Target, the protein containing an RNA polymerase alpha subunit C-terminal domain from Bacteroides fragilis: MTLEQADEDIPWLTVKLLSLNLLTELNLETRIKNCLRTLGIITVEDLLRYIKRGGGMRCLSGSRNFGAKSCKTLILELEKIGVMDSDGDSQLFKYIE

Starting nanobody: QVQLVESGGGLVQAGGSLRLSCAASGSISNYNIMGWYRQAPGKERELVAAILSGGSTFYADSVKGRFTISRDNAKNTVYLQMNSLKPEDTAVYYCNFERVSLVGGPLSSTNYWGKGTPVTVSS

Predicted complex (target, then binder):
Amino acid sequence: MTLEQADEDIPWLTVKLLSLNLLTELNLETRIKNCLRTLGIITVEDLLRYIKRGGGMRCLSGSRNFGAKSCKTLILELEKIGVMDSDGDSQLFKYIE
Amino acid sequence: QVQLVESGGGLVQAGGSLRLSCAASGSISNYNIMGWYRQAPGKERELVAAILSGGSTFYADSVKGRFTISRDNAKNTVYLQMNSLKPEDTAVYYCNFERVSLVGGPLSSTNYWGKGTPVTVSS
Repeated sequence: MTLEQADEDIPWLTVKLLSLNLLTELNLETRIKNCLRTLGIITVEDLLRYIKRGGGMRCLSGSRNFGAKSCKTLILELEKIGVMDSDGDSQLFKYIE
Repeated sequence: QVQLVESGGGLVQAGGSLRLSCAASGSISNYNIMGWYRQAPGKERELVAAILSGGSTFYADSVKGRFTISRDNAKNTVYLQMNSLKPEDTAVYYCNFERVSLVGGPLSSTNYWGKGTPVTVSS
């Protein structure tokens, strides 16, 4: 069975990754965590929905204390756990409305 | 530490509806996936529907368009609205709360299960 055929069943890895709490599971500075919390972003699902609705990762960079360096750090940590690639794109976006 | 109590199962004619409820008690703030599974006699337990803390839902193909999972955070309760029921939906339905974590390295899960509520769909 190919990876494409695995999408015919509920993709367990996808569901588990989307459920992860960013604030407890990633190695992020307290400043970054506070910015995410202020935006109502707790989980990977929340983050990807915010990014998708805002037209890309750059929608975060206008926030107080959240600039280009913070975006780069966040992408790196998400890449380590398989959520994003180095460009900030994700196969998980197709499961986000 | 977490207790799950299902209700709402029973006998129903094909084409009918049932609403399952699962009330959670105990410390549930760390449980980030809620779901319903079912097991028919002689078969493996299978996922029916899951709902994430952010509201995203996932359904088995066999129930899409007929079943709806929802949650009420104030009551710590998850629901499964089952419409257009078929004899093939006959099973014991189990509530599940799952915590997913990266602590200790690889992705890991801790699960709590209800005792199950039987659903029989007659033709």

The site combines a helical stretch of the target, including V15, K16, L18 and S19, with nearby L20 and E25 and the charged pair E45 and R49. At the start, the nanobody's CDR1 lies against target V15, K16 and S19, its CDR2 hydrogen bonds to target E45 and R49, and its CDR3 reaches target K16, L20, E25 and I81. Numbering runs sequentially along each chain, with no antibody scheme. All structures and binding effects here come from computer prediction, not from experiments.

Each design is built on the working design, meaning the best so far, and is compared with it. Changes always refer to nanobody residues.

With Y59W and V100R, predicted binding drops sharply. In CDR2, Y59 only grazes target I10, while V100 in CDR3 rests against target K16 and L20. The variant has no reliable pose to inspect, but arginine would put a positive charge beside the target's lysine, which could be the trouble.

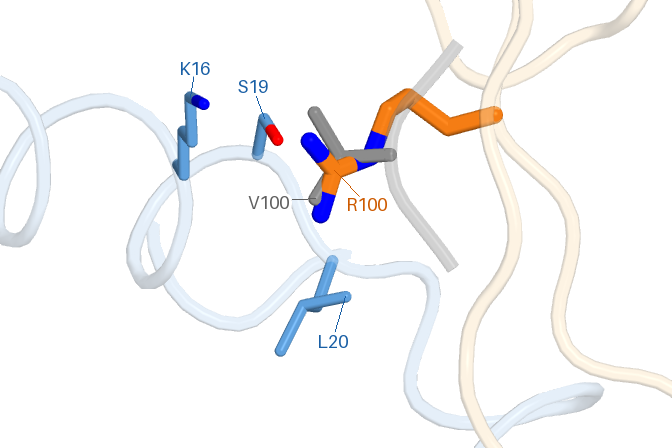
V100R laid onto the earlier pose near target K16, S19 and L20, with the old side chain gray, the new one orange and target residues blue. Dashes in these pictures mark polar contacts in a single prediction; the text goes by what most predictions agree on, which may be fewer bonds.

Adding Y31L and S101R to the working design loosens its modelled grip. In CDR1, L31 finds target L17 where tyrosine had no steady partner. In CDR3, R101 gives up serine's hydrogen bond to target E25 and gains nothing, despite the complementary charge. The pose shifts, and binder F58 leaves target Y95.

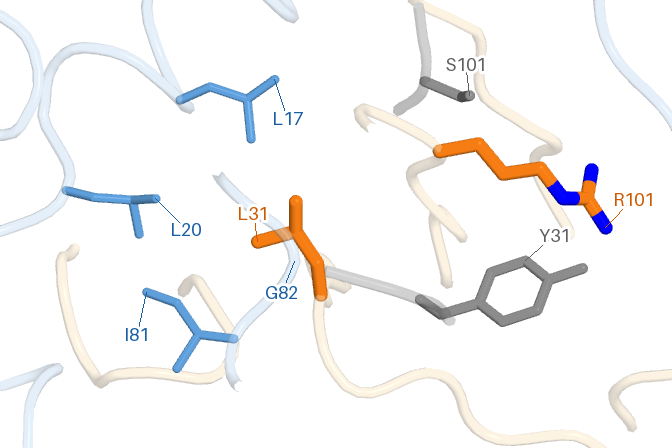
Y31L and S101R, with the old binder laid onto the new pose, near target L17, L20 and I81.

Carrying L52M and G55N, the nanobody is predicted to bind far worse. Both positions are in CDR2, where L52 sits against target L18 and E45, and G55 just brushes that glutamate. No dependable pose emerges. Glycine allows backbone angles that most residues resist, so replacing it may disturb the loop, though the methionine could also be responsible.

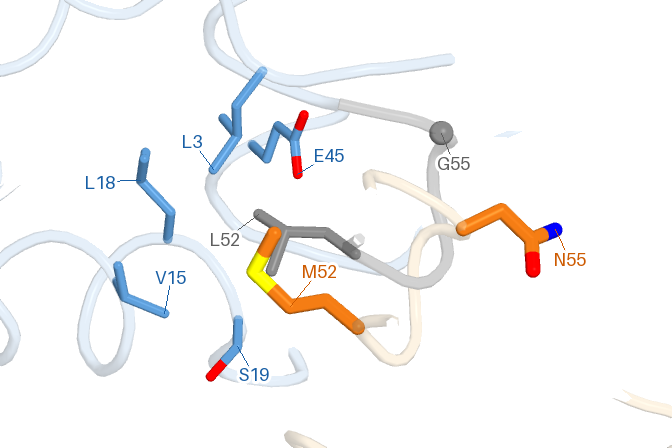
L52M and G55N near target V15, L18, S19 and E45.

S101P with L102I appears to impair binding severely in the model, leaving the pose uncertain. These CDR3 neighbors both hydrogen bond to target E25, L102 through its backbone, and the leucine also contacts target L20 and I81. Proline removes the serine hydroxyl and isoleucine branches close to the backbone, so either might upset that arrangement.

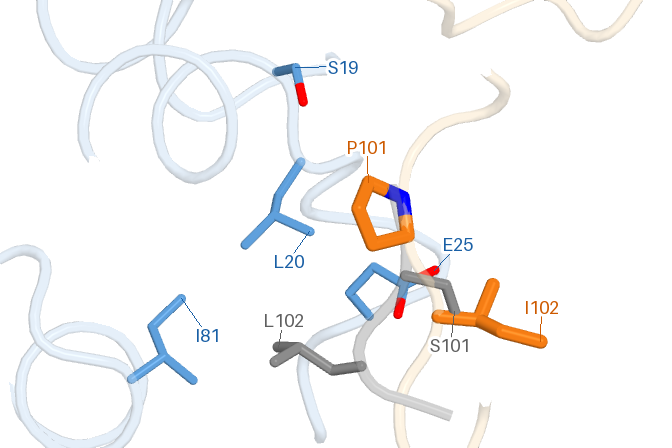
S101P and L102I laid onto the earlier pose, near target L20, E25 and I81.

Given S53N and L107Y, computed binding stays about level. In CDR2, S53 hardly reaches target T43 and E45, whereas N53 hydrogen bonds to the backbone of target S19. In CDR3, Y107 trades leucine's contacts with target K16 and L20 for target L13. CDR2 also loses some contact with target E45, R49 and Y95. Gains and losses may cancel, and neither change is kept.

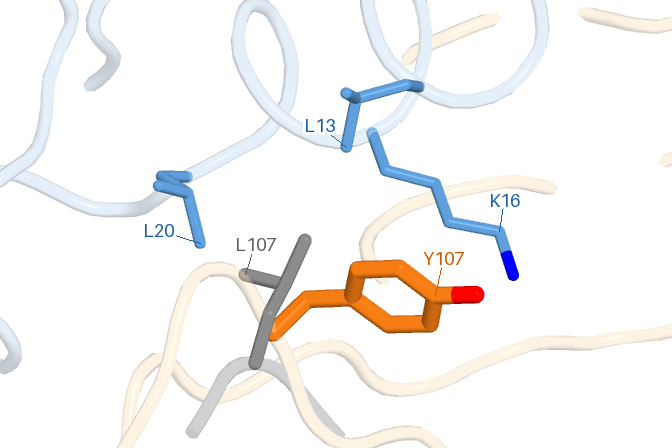
L107Y near target L13, K16 and L20.

Putting G54I and S56V into the working design greatly weakens its predicted hold. These CDR2 residues both hydrogen bond to target E45 and R49, G54 through its backbone and S56 partly through its hydroxyl. The variant cannot be placed with confidence. Branched, greasy side chains seem a poor match for two charged groups that need polar partners.

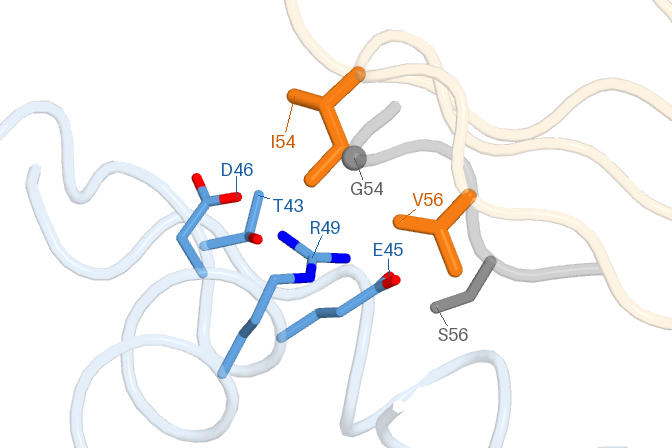
G54I and S56V near target T43, E45, D46 and R49.

With S56R and V100M on board, the nanobody is expected to bind much worse, and no clear pose forms. Arginine could in principle pair with target E45, but it is much longer than serine and would also approach target R49. Methionine keeps position 100 hydrophobic, yet may not fit where valine meets target K16 and L20.

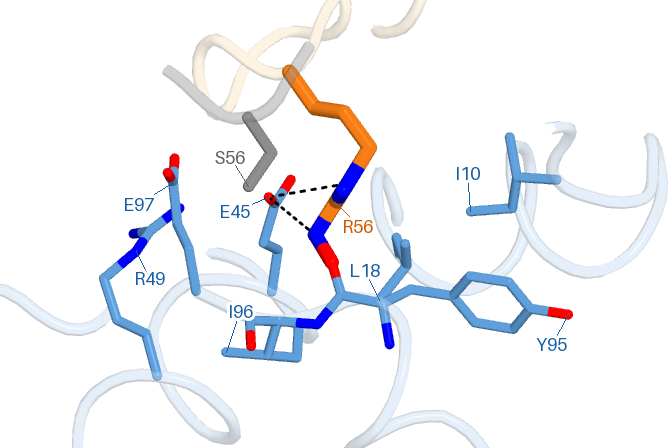
S56R near target I10, E45, R49 and Y95.

G54K together with L102F appears to do major harm to predicted binding. Lysine adds bulk and charge where the glycine backbone meets target E45 and R49, and phenylalanine sets a rigid ring where leucine meets target L20 and I81. Crowding is plausible at either spot, but without a trustworthy pose the two cannot be separated.

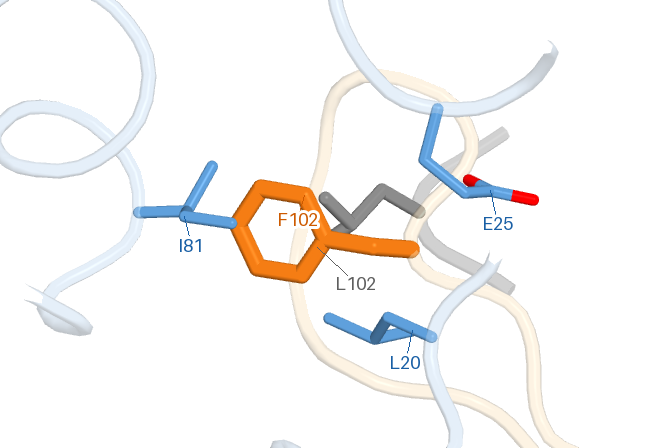
L102F near target L20, E25 and I81.

Modelled binding falls steeply with I33T and S101K, and the pose is unresolved. In CDR1, I33 covers target V15, K16 and S19, and threonine would make that cover smaller and more polar. Lysine at 101, like arginine earlier, brings no evident benefit from offering a positive charge to target E25.

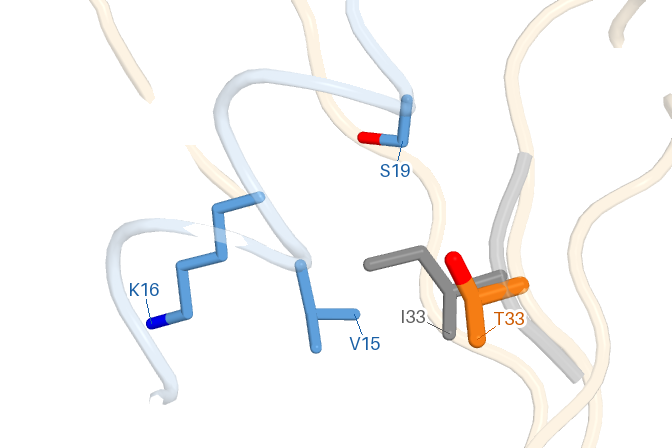
I33T laid onto the earlier pose, near target V15, K16 and S19.

Grafting on G54F and E98K is predicted to loosen the grip drastically. E98 in CDR3 forms a salt bridge with target K16, so lysine there would turn attraction into repulsion. Phenylalanine meanwhile puts a large ring at the glycine that meets target E45 and R49. There is no convincing pose to show which matters more.

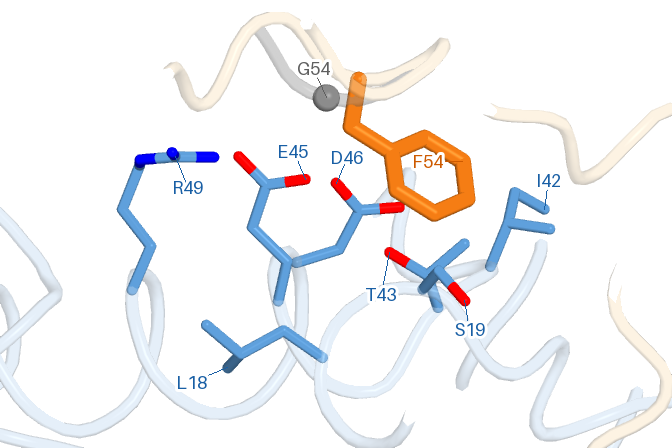
G54F laid onto the earlier pose, near target T43, E45, D46 and R49.

Carrying Y59V and E98Y, the nanobody binds far worse in the prediction and finds no settled pose. Y59 makes only glancing contact with target I10, so losing the charge that pairs with target K16 is the more obvious explanation. The tyrosine at 59 might still help support the nanobody's own fold.

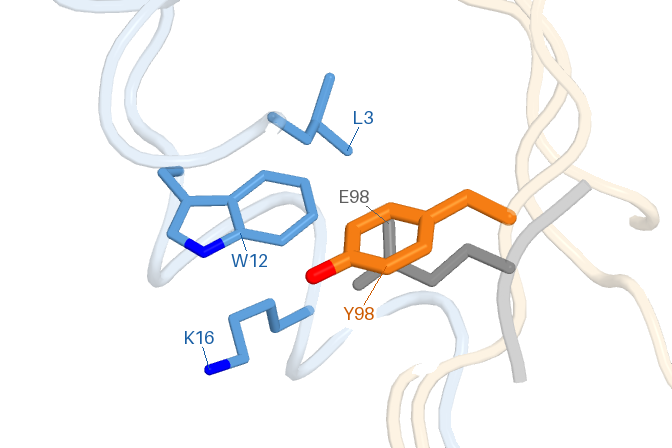
E98Y near target L3, W12 and K16.

L52N with S56T appears to improve binding in the model. N52 replaces leucine's packing against target L18 and E45 with hydrogen bonds to target S19 and E45. T56 still hydrogen bonds to target E45 and now touches target I10, though the bond to target R49 goes.

Elsewhere, binder I33, A50 and F58 settle against target W12, while the contacts of binder L47 with target I10, G54 with target E45 and F58 with target V15 are lost. Threonine may suit this spot because it stays small and keeps a hydroxyl, unlike valine or arginine. Both changes enter the working design.

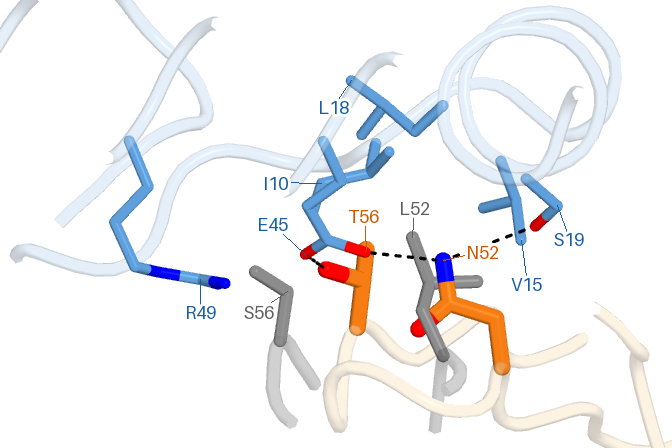
L52N and S56T near target I10, L18, S19, E45 and R49.

With V100L and S109Y, expected binding drops a long way. At this stage V100 nestles against target K16, S19 and L20, while S109, also in CDR3, only skims target K16. Both replacements are larger and could crowd the area around that lysine, although the pose is too uncertain to confirm it.

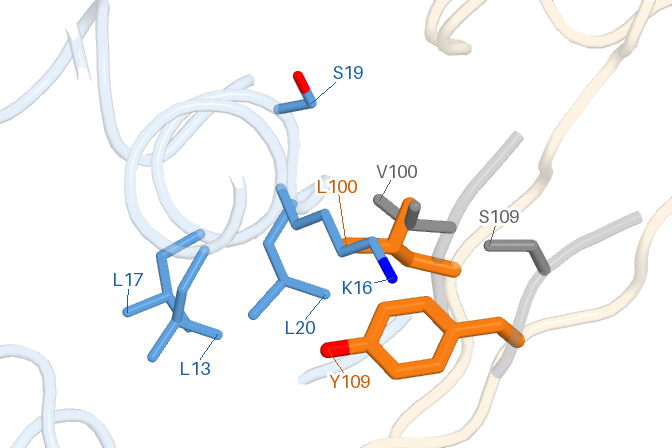
V100L and S109Y near target L13, K16, S19 and L20.

Introducing F58V and V100Y badly weakens the modelled grip, with no credible pose. In CDR2, F58 lies against target P11 and W12, and valine would offer them much less surface. Tyrosine at 100 is another enlargement beside target K16 and L20, which suggests limited room there, though each replacement has come with a second change.

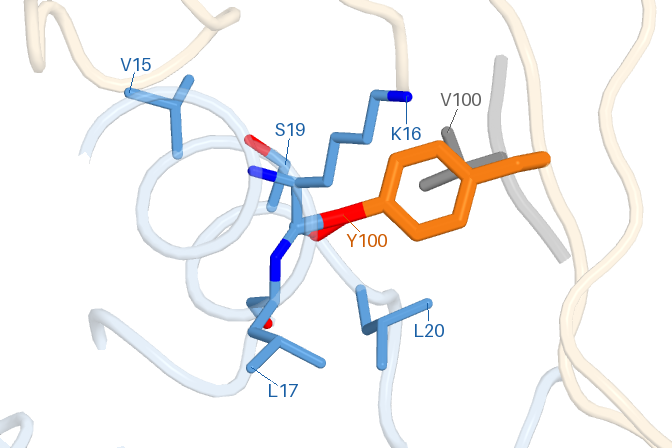
V100Y near target V15, K16, S19 and L20.

Carrying Y31W and P106S, the nanobody is predicted to bind better than the working design. Y31 had come to rest on target N21, and the broader tryptophan ring lies on target I42 and T43 instead. Position 106 in CDR3 has no steady target contact as either proline or serine.

Binder L102 gains packing against target E25, and L107 against target L17 and L20, while I33 loses target V15 and V100 loses target S19 and L20. The new ring contact could explain the gain, as could a CDR3 freed from proline's constraint. Both changes are kept.

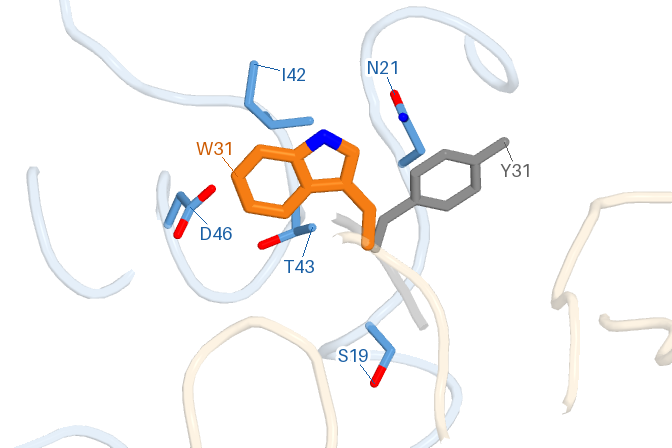
Y31W near target S19, N21, I42 and T43.

F58D with E98R appears to cut predicted binding heavily, and no firm pose remains. Aspartate puts a charge where phenylalanine meets the nonpolar rings of target P11 and W12. Arginine replaces the salt-bridge partner of target K16 with a like charge. Either mismatch could be enough.

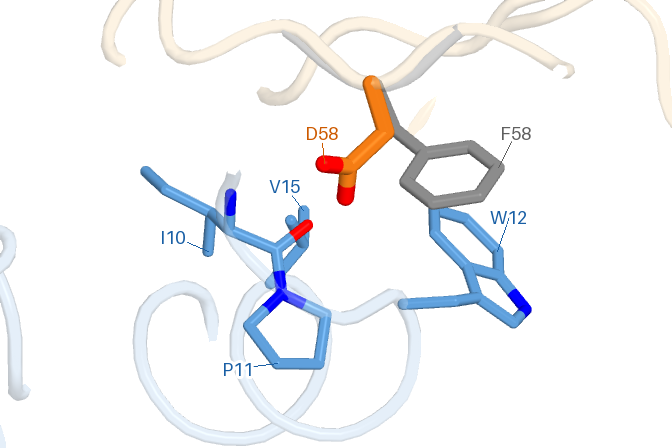
F58D laid onto the earlier pose, near target I10, P11, W12 and V15.

Given N52L and L102R, computed binding declines sharply. The restored leucine swaps hydrogen bonds to target S19 and E45 for packing against target V15, L18 and E45. R102 keeps only target I81, losing the packing against target L20 and E25 and the backbone hydrogen bond to that glutamate. The pose shifts, with binder F58 moving from target P11 and W12 to target I10 and V15. The lost CDR3 contacts look the likelier cause.

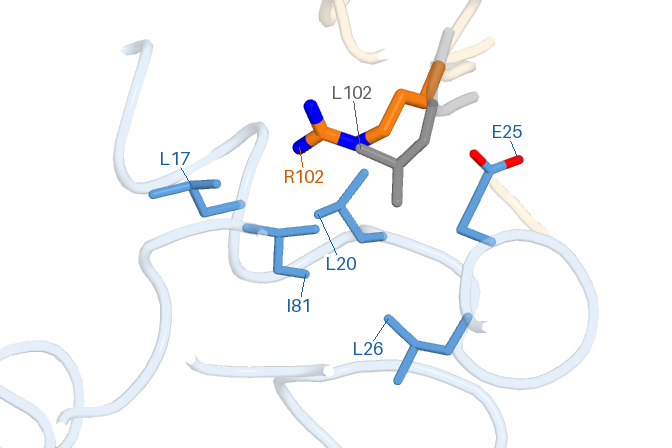
L102R near target L17, L20, E25 and I81.

Grafting N52L and T57A onto the working design tightens its predicted grip. L52 again gives up asparagine's hydrogen bonds and rests against target L18 and E45. In CDR2, T57 scarcely touched target V15, and alanine has no steady contact. As the pose shifts, binder I33 regains target V15, L47 regains target I10 and G54 recovers its backbone bond to target E45, while binder I33, A50 and F58 leave target W12.

Both changes are kept. N52L also appears in the previous design, so the contrast points to L102R being harmful, T57A being helpful, or both. The contacts show no direct role for the alanine.

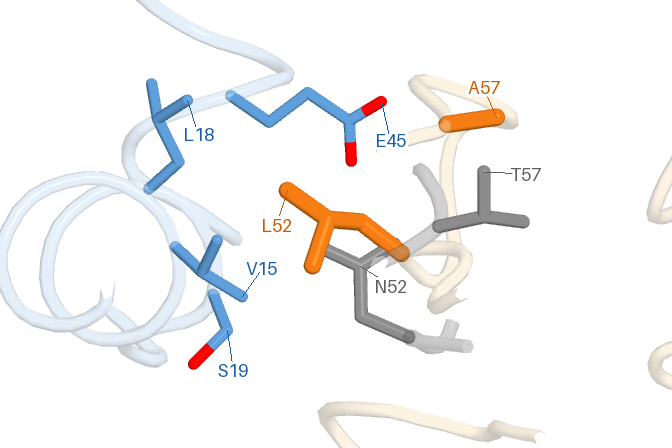
N52L and T57A near target V15, L18, S19 and E45.

With G54N and Y59V, the nanobody is expected to bind far worse and has no reliable pose. Y59 is still only at the fringe of target I10, while the G54 backbone bonds to target E45 and R49. Even a modest polar side chain may disturb that fit, but Y59V also features in an earlier large loss and cannot be cleared.

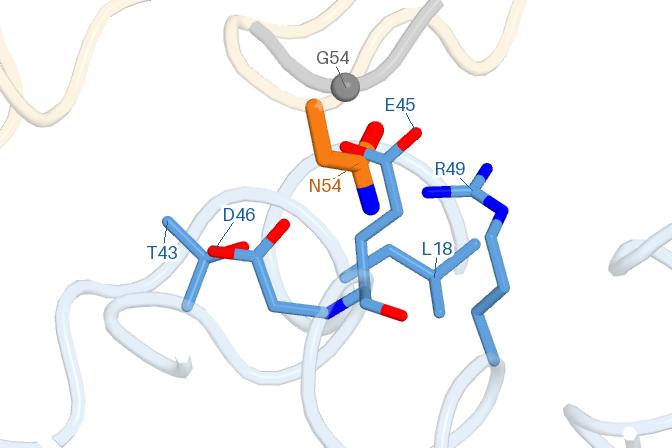
G54N laid onto the earlier pose, near target T43, E45, D46 and R49.

The best design overall carries Y31W, S56T, T57A and P106S, with position 52 back at its original leucine. It has a confidently modelled interface and is predicted to bind far better than the start.

Final sequence: QVQLVESGGGLVQAGGSLRLSCAASGSISNWNIMGWYRQAPGKERELVAAILSGGTAFYADSVKGRFTISRDNAKNTVYLQMNSLKPEDTAVYYCNFERVSLVGGSLSSTNYWGKGTPVTVSS

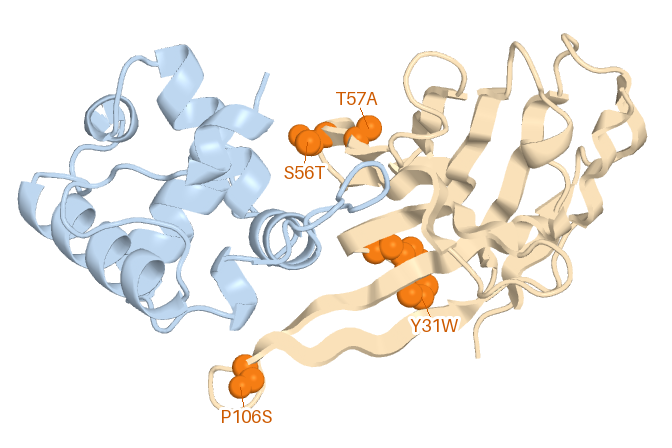
The whole final complex, with the target pale blue, the nanobody pale orange and side chains that differ from the start as orange spheres.

For this target, the predictions favor a compact CDR2 that offers hydrogen bonds to target E45 and R49, with glycine at binder positions 54 and 55 and a small hydroxyl side chain at 56. They also favor an acid at binder 98 to pair with target K16. Around these polar contacts, binder I33 and F58 cover target V15 and its surroundings, while V100, L102 and L107 gather on target L20, and the L102 backbone bonds to target E25. Position 52 accommodates leucine or asparagine, and tryptophan at 31 accompanies a predicted gain.

The predictions argue against adding side chains at binder 54, enlarging 100, removing the acid at 98, losing the ring at 58, or replacing S101 or L102. Every design that introduces lysine or arginine is predicted to bind worse, even when the charge is near a target glutamate. Because the changes all come in pairs, these preferences are inferences rather than isolated effects of single residues.